# Substitutions in a minibinder against a DUF5615 domain-containing protein

The target is a DUF5615 domain-containing protein from *Azospirillum*.

Target sequence: MFFLLDENVAKCCAEPTPVYTAQRSIHVEGLGPQAPDLDIFRFVLAAGCILVTKDGDDFESIMREWGEPVPMVVFPGATRAAEQRSLLLRAAAIIEDEVRQAPVRQFTFDGDGTLVSYDF

Starting binder sequence: HPMTERERKERDLLINKLNLEPEEADLPDAVADYKSAKRKAKKSSSKKMKAEYEQEAKDLVAYYKKTKIYVKQLKADIERLEAELAAM

This is the structural model for those sequences.
Amino acid sequence: MFFLLDENVAKCCAEPTPVYTAQRSIHVEGLGPQAPDLDIFRFVLAAGCILVTKDGDDFESIMREWGEPVPMVVFPGATRAAEQRSLLLRAAAIIEDEVRQAPVRQFTFDGDGTLVSYDF
Amino acid sequence: HPMTERERKERDLLINKLNLEPEEADLPDAVADYKSAKRKAKKSSSKKMKAEYEQEAKDLVAYYKKTKIYVKQLKADIERLEAELAAM
């Protein structure tokens, strides 16, 4: 299981670490730079990975239209690059564990950096 | 498969160490961004744009304060975890 990082997520989130595995959508064969959100969504659904993005609304609209949700982590829009990496490092194991145990879930972070599940 | 106590502490120590350097290094960048936001607010002729830059500056102050506290906690947790692991 791995995190697929949308193009708007800080590239430092993809730096190698034993804590989690991540790939940038721009480096995925078949996606690449400026891949349509639908193509990213379809890749996440087929690969069984976890989407990470700053554009939760765009992907929520796709999931509603197609009726097939994917696990998703949404960074609040003002979240700085160092903060994105720190939040993912702290939350990755919890997110992976919840995705294994439960129906597909969406996650974000509150103002204190606490992981929060949400519905849309 | 549940982790042992030692494995859990080693993982927490690794996470804290990975976070410390970039979080601490972002503090001067946040100050520079704050100064830039304040300059843009002063130069802006649009009331809407001026208010947006002032809000950005306020958010950067809050981020800076939160991050200084977090860096202090990271350093304390690293020291604690190293001592605990050495005693095991």
């Amino acid at each position: 299981m791995f995190f697929l990082l949308d193009e708007n997520v800080a590239k430092c989130c993809a730096e190698p670490t034993p804590v989690y595995t991540a790939q940038r959508s721009i480096h995925v064969e078949g996606l690449g730079p400026q891949a349509p959100d639908l193509d990213i969504f379809r890749f996440v659904l087929a690969a069984g990975c976890i989407l990470v993005t700053k554009d939760g609304d765009d992907f929520e609209s796709i999931m509603r239209e197609w009726g097939e949700p994917v696990p998703m982590v949404v960074f609040p829009g003002a979240t700085r690059a160092a903060e994105q990496r720190s939040l993912l490092l702290r939350a990755a194991a919890i997110i992976e564990d919840e995705v294994r145990q439960a129906p597909v879930r969406q996650f974000t972070f509150d103002g204190d950096g606490t992981l929060v599940s949400y519905d849309f | 498969h549940p982790m042992t106590e030692r494995e859990r502490k080693e993982r927490d120590l690794l996470i804290n160490k990975l976070n410390l350097e970039p979080e601490e290094a972002d503090l001067p960048d946040a100050v520079a961004d704050y100064k830039s936001a304040k300059r843009k607010a002063k130069k802006s002729s649009s009331k809407k744009m001026k208010a947006e830059y002032e809000q950005e500056a306020k958010d950067l102050v809050a981020y800076y304060k939160k991050t200084k506290i977090y860096v202090k906690q990271l350093k304390a947790d690293i020291e604690r975890l190293e001592a605990e692991l050495a005693a095991m």

Every structure and binding outcome described here is computed rather than measured.

## 1. Round one: I15S

Assuming the binder acquires I15S, its complex with the target is predicted to be less stable than that of the template, the best design so far and at this point the starting sequence. Ile15, in the binder's first helix, packs against the target's Val19 and Leu89. The serine variant cannot be placed reliably on the target, which suggests that a small polar side chain fits this hydrophobic patch poorly.

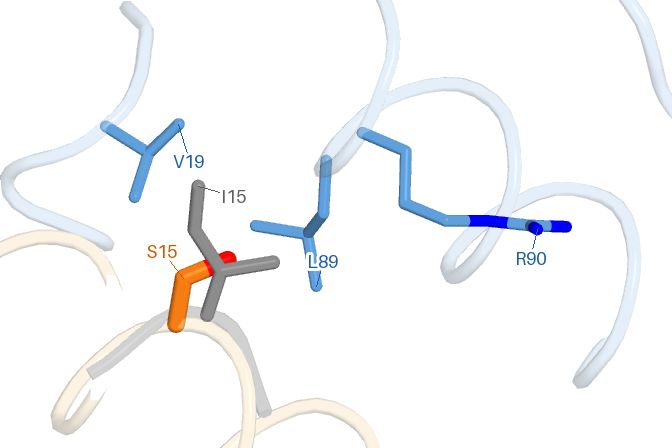
I15S laid onto the template's pose, with the old side chain in gray, the new one in orange and target residues Val19, Leu89 and Arg90 in blue. Each close-up shows one of several predicted models, with close polar atoms joined by dashes; the description keeps to bonds found in a majority of the models.

## 2. Round two: N16T

The computed effect of N16T is to reduce target engagement relative to the template. Asn16, in the binder's first helix, has no stable contact with the target, yet the threonine variant lacks a dependable binding pose. The contacts do not explain this result, and the template keeps Asn16.

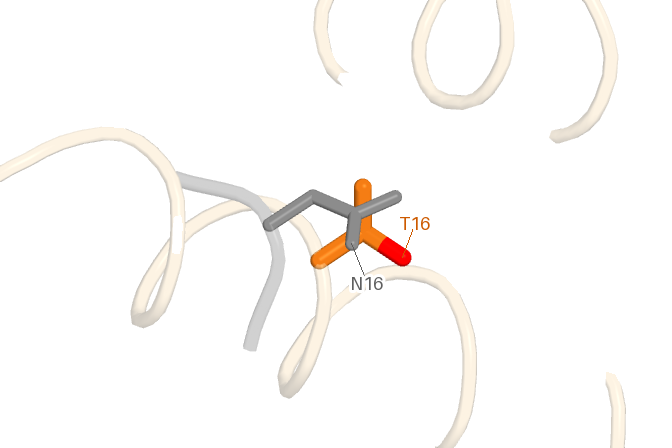
Close-up of N16T, with no target residue near enough to be drawn.

## 3. Round three: Y70W

With Y70W, the binder is predicted to hold the target about as tightly as before. Tyr70, in the binder's second helix, hydrogen-bonds to the target's Ser86 and packs against its Arg90. Tryptophan keeps the packing but loses the hydrogen bond, while the binder's Asn19 gains one to Ser86. This exchange may explain the even result, and the substitution is not carried forward.

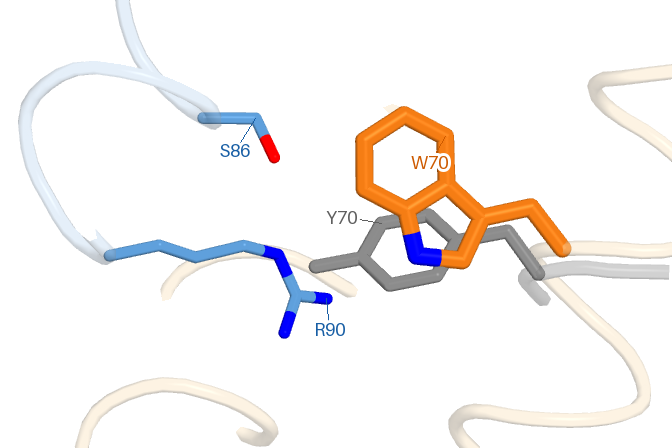
Close-up of Y70W with target residues Ser86 and Arg90.

## 4. Round four: D26N

D26N is likely to be detrimental to binding, according to the prediction. Asp26, in the binder's first helix, forms a salt bridge with the target's Arg80 and rests against its Ala82. Asparagine is nearly the same size but neutral, and the variant has no trustworthy pose. The negative charge facing Arg80 is therefore probably what matters, and Asp26 stays.

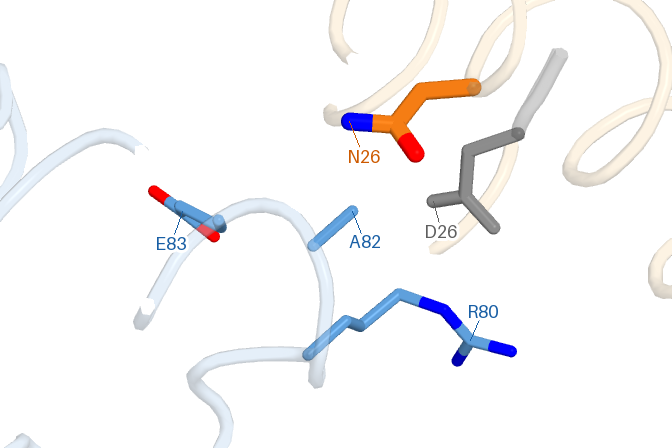
Close-up of D26N with target residues Arg80, Ala82 and Glu83.

## 5. Round five: D26Q

For D26Q, the predicted outcome is a loss of affinity. Glutamine reaches farther than the binder's aspartate but, like asparagine, cannot form a salt bridge with the target's Arg80. The position of the binder again becomes uncertain. Taken together, the two amides suggest that hydrogen-bonding ability alone does not replace the charge.

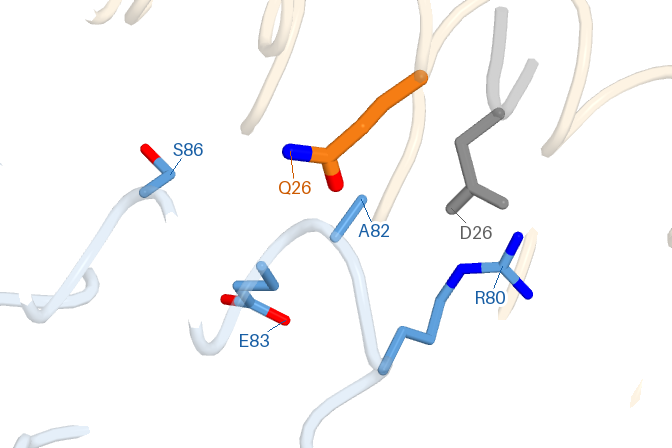
Close-up of D26Q with target residues Arg80, Ala82, Glu83 and Ser86.

## 6. Round six: L18K

Put simply, L18K is expected to make the binder stick less tightly. Leu18, in the binder's first helix, packs against the target's Leu89, whereas the lysine variant settles into no clear pose. A plausible reason is that a flexible, charged side chain covers this hydrophobic surface poorly, and the target's nearby Arg85 may also repel it. The template retains leucine.

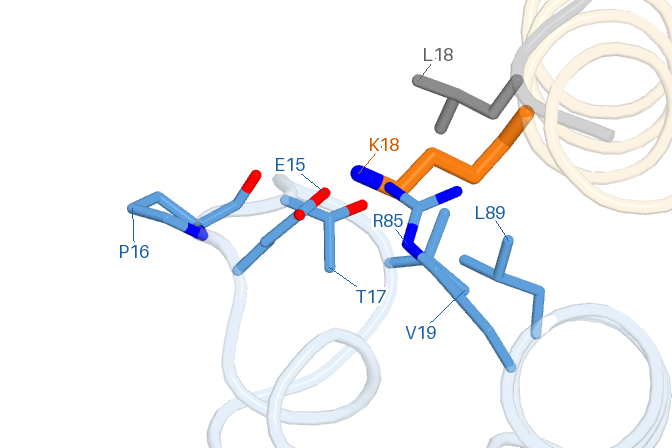
L18K laid onto the template's pose, with target residues including Val19, Arg85 and Leu89.

## 7. Round seven: L60Y

If the binder takes on L60Y, the modelled complex becomes less stable. Leu60, in the binder's second helix, only grazes the target's Arg80, and no reliable pose emerges with tyrosine. The larger ring might crowd this arginine, which pairs with the binder's Asp26 and Asp33, but so light an original contact leaves the cause uncertain.

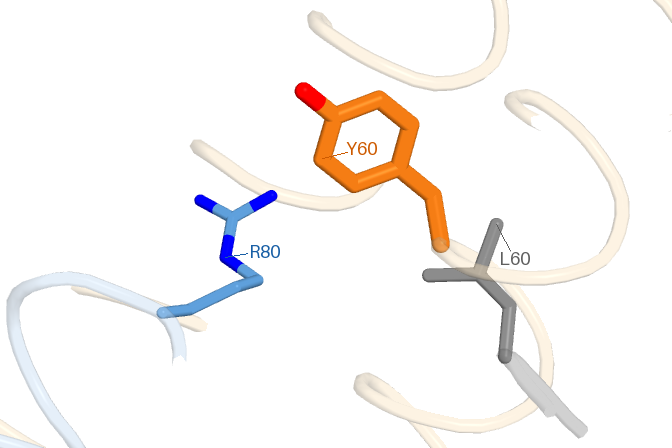
Close-up of L60Y with the target's Arg80.

## 8. Round eight: P22K

The predicted effect of P22K on target engagement is a reduction. Pro22, in the binder's first helix, makes only marginal contact with the target's Ala82, and the lysine variant cannot be docked with any certainty. Lysine ordinarily suits a helix better than proline does, so the difficulty may lie in bringing a long, positive side chain close to the target's Arg85.

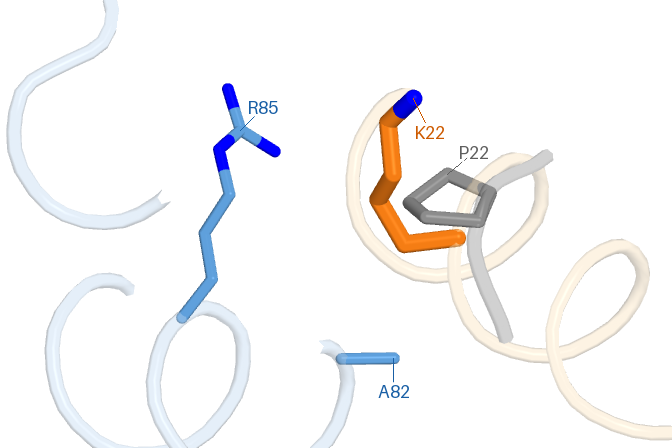
P22K laid onto the template's pose, with target residues Ala82 and Arg85.

## 9. Round nine: I15Y

With I15Y, the binder appears in the prediction to bind less tightly. Tyrosine offers more surface than the isoleucine that packs against the target's Val19 and Leu89, but it yields no well-defined complex. Since both a smaller and a larger residue fare worse, the site seems to need a particular fit that a flat, bulky ring does not provide.

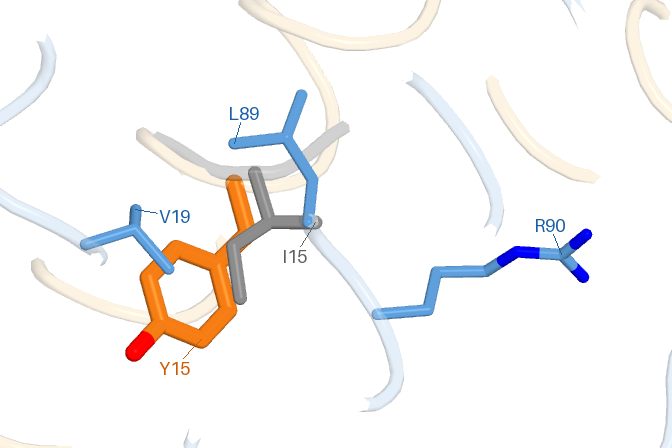
I15Y laid onto the template's pose, with target residues Val19, Leu89 and Arg90.

## 10. Round ten: R11E

Relative to the template, R11E is expected to be detrimental to binding. Arg11, in the binder's first helix, just brushes the target's Ala93, and reversing its charge leaves the binding pose unresolved. The arginine has no salt bridge with the target to lose, so the contacts offer little explanation. The substitution is dropped.

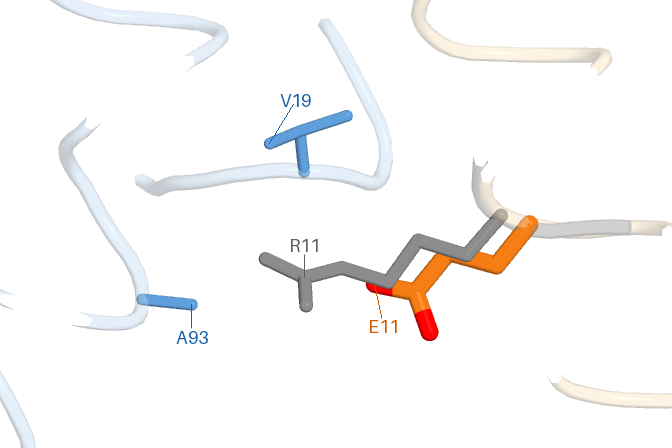
R11E laid onto the template's pose, with target residues Val19 and Ala93.

## 11. Round eleven: I15M

The computed outcome for I15M is a loss of affinity. Methionine is hydrophobic and close to isoleucine in volume, yet this variant also has no dependable pose. Hydrophobicity alone thus seems insufficient against the target's Val19 and Leu89. The compact, branched shape of the binder's Ile15 may fit there in a way that a flexible, unbranched chain does not.

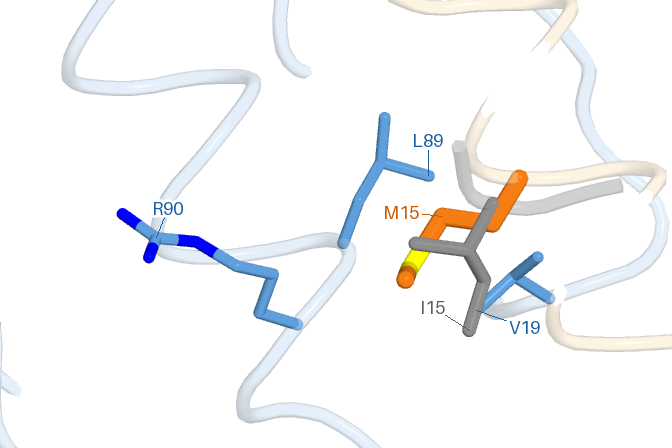
I15M laid onto the template's pose, with target residues Val19, Leu89 and Arg90.

## 12. Round twelve: Y63W

In plain terms, Y63W loosens the binder's predicted hold on the target. Tyr63, in the binder's second helix, packs against the target's Arg80 and Glu83. Tryptophan preserves the aromatic character, but the variant cannot be positioned reliably. Its broader ring may be difficult to accommodate beside the Arg80 salt bridges, and the template keeps tyrosine.

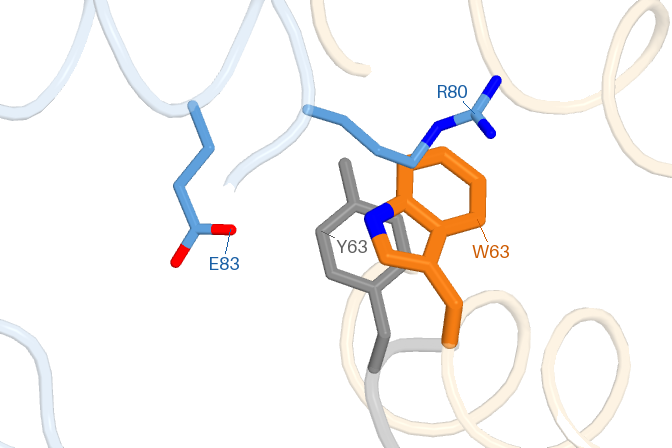
Close-up of Y63W with target residues Arg80 and Glu83.

## 13. Round thirteen: I15E

Should the binder acquire I15E, the complex is predicted to be less stable. Glutamate puts a charge where isoleucine meets the target's nonpolar Val19 and Leu89, and no convincing pose results, despite the proximity of the target's Arg90. As with serine, tyrosine and methionine, the likely cost is the loss of isoleucine's close fit. The starting sequence remains the template.

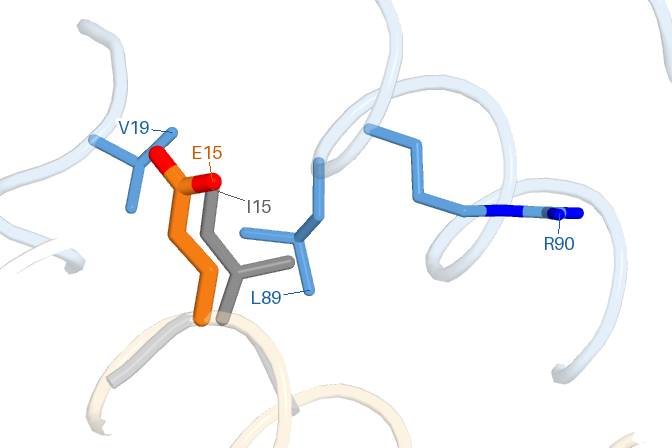
I15E laid onto the template's pose, with target residues Val19, Leu89 and Arg90.

## 14. Round fourteen: E23R

The computed effect of E23R is a large improvement in target engagement. Glu23, in the binder's first helix, packs against and hydrogen-bonds to the target's Ser86. Arginine keeps both interactions and extends its packing to the target's Ala82 and Glu83. Elsewhere, the binder's Lys66 loses its salt bridge with Glu83, and its Tyr70 stops packing against the target's Arg90.

The wider coverage may outweigh these losses. Replacing a negative charge with a positive one near Glu83 could also help, although no salt bridge from Arg23 is seen. The E23R variant becomes the template.

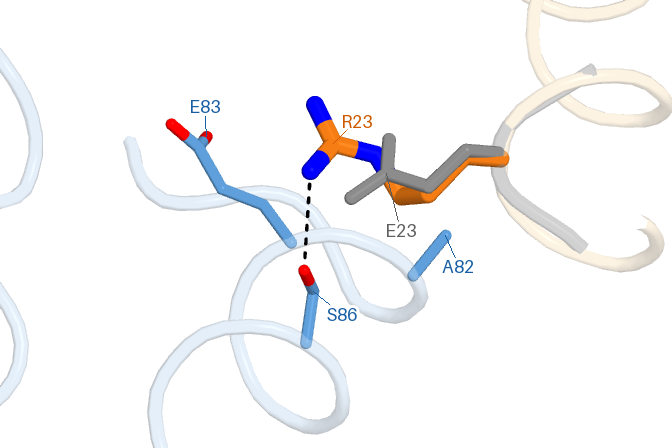
Close-up of E23R with target residues Ala82, Glu83 and Ser86.

## 15. Round fifteen: P22V

With P22V, the binder is predicted to bind more tightly than the new template. Where proline hardly reaches the target's Ala82, valine packs against both Ala82 and Arg85. The binder's Arg11 also comes to pack against the target's Ala93, while Ile15 loses its packing on the target's Leu89 and Arg23 no longer packs against Ala82 or Glu83.

Valine restores the backbone hydrogen-bond donor that proline lacks, but so does lysine, which fared worse in the starting design. The benefit therefore more plausibly comes from a short, nonpolar side chain suited to this surface. P22V joins E23R in the template.

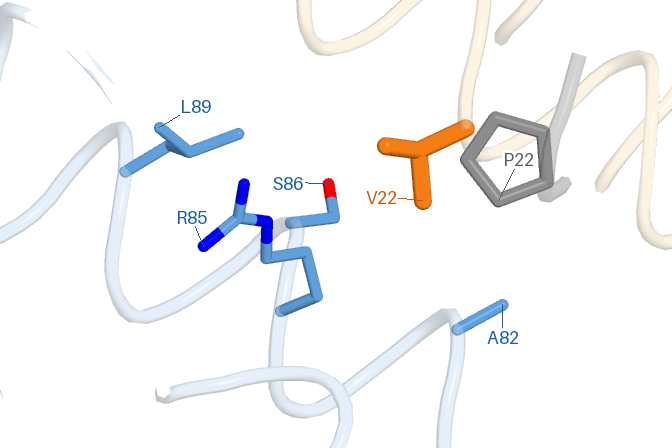
Close-up of P22V with target residues Ala82, Arg85, Ser86 and Leu89.

## 16. Round sixteen: N19V

N19V is predicted to be strongly beneficial for binding. In the template, Asn19 of the binder's first helix hydrogen-bonds to the target's Ser86 and packs against Ser86 and Leu89. Valine gives up the hydrogen bond, keeps that packing and also meets the target's Arg90. The binder's Asn16 gains a hydrogen bond to Arg90, its Arg23 regains packing on Ala82, and its Arg11 no longer packs against Ala93.

A nonpolar side chain probably suits Leu89 and the aliphatic part of Arg90 better than an amide does, enough to outweigh the lost hydrogen bond. The substitution is carried forward.

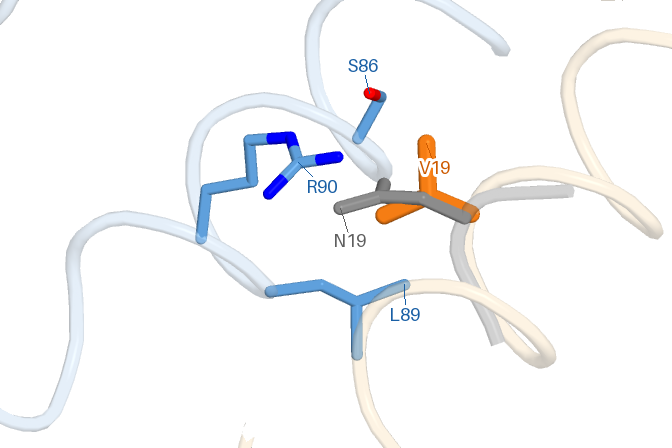
Close-up of N19V with target residues Ser86, Leu89 and Arg90.

## The resulting design

The best design overall combines E23R, P22V and N19V. It is predicted to bind far better than the starting design, and its modelled interface is well defined.

Final binder sequence: HPMTERERKERDLLINKLVLEVREADLPDAVADYKSAKRKAKKSSSKKMKAEYEQEAKDLVAYYKKTKIYVKQLKADIERLEAELAAM

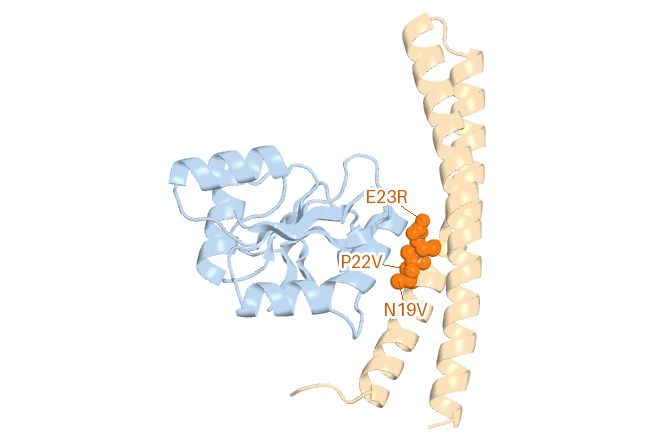
The whole final complex, with the target in pale blue, the binder in pale orange and the side chains that differ from the start as orange spheres.

## What the predictions favor against this target

The interface centers on the target helix that carries Ala82, Glu83, Arg85, Ser86, Leu89 and Arg90, together with the target's loop residues Val19 and Arg80. Along this surface the predictions favor compact, branched, nonpolar side chains. The binder's Ile15 packs against the target's Val19 and Arg90, and its Leu18 against Leu89. The binder's Val19 covers Ser86, Leu89 and Arg90, and its Val22 covers Ala82 and Arg85. At binder position 23, arginine is preferred to glutamate and finally lies against Ala82 and Ser86.

Polar interactions flank this packing. The target's Arg80 calls for acidic partners, supplied by the binder's Asp26 and Asp33, while the binder's Tyr63 packs against Arg80 and Glu83. The target's Arg90 hydrogen-bonds to the binder's Asn16 and Tyr70, and the binder's Lys66 bonds to the backbone of the target's Gly111.

Judging from variants of the starting design, the predictions argue against replacing the binder's Ile15, even with methionine, against neutralizing Asp26, and against lysine at position 18 or 22. They also disfavor larger aromatic residues at positions 60 and 63, although tryptophan is tolerated at 70. R11E and N16T are best avoided too, since even positions with little apparent contact can affect predicted binding.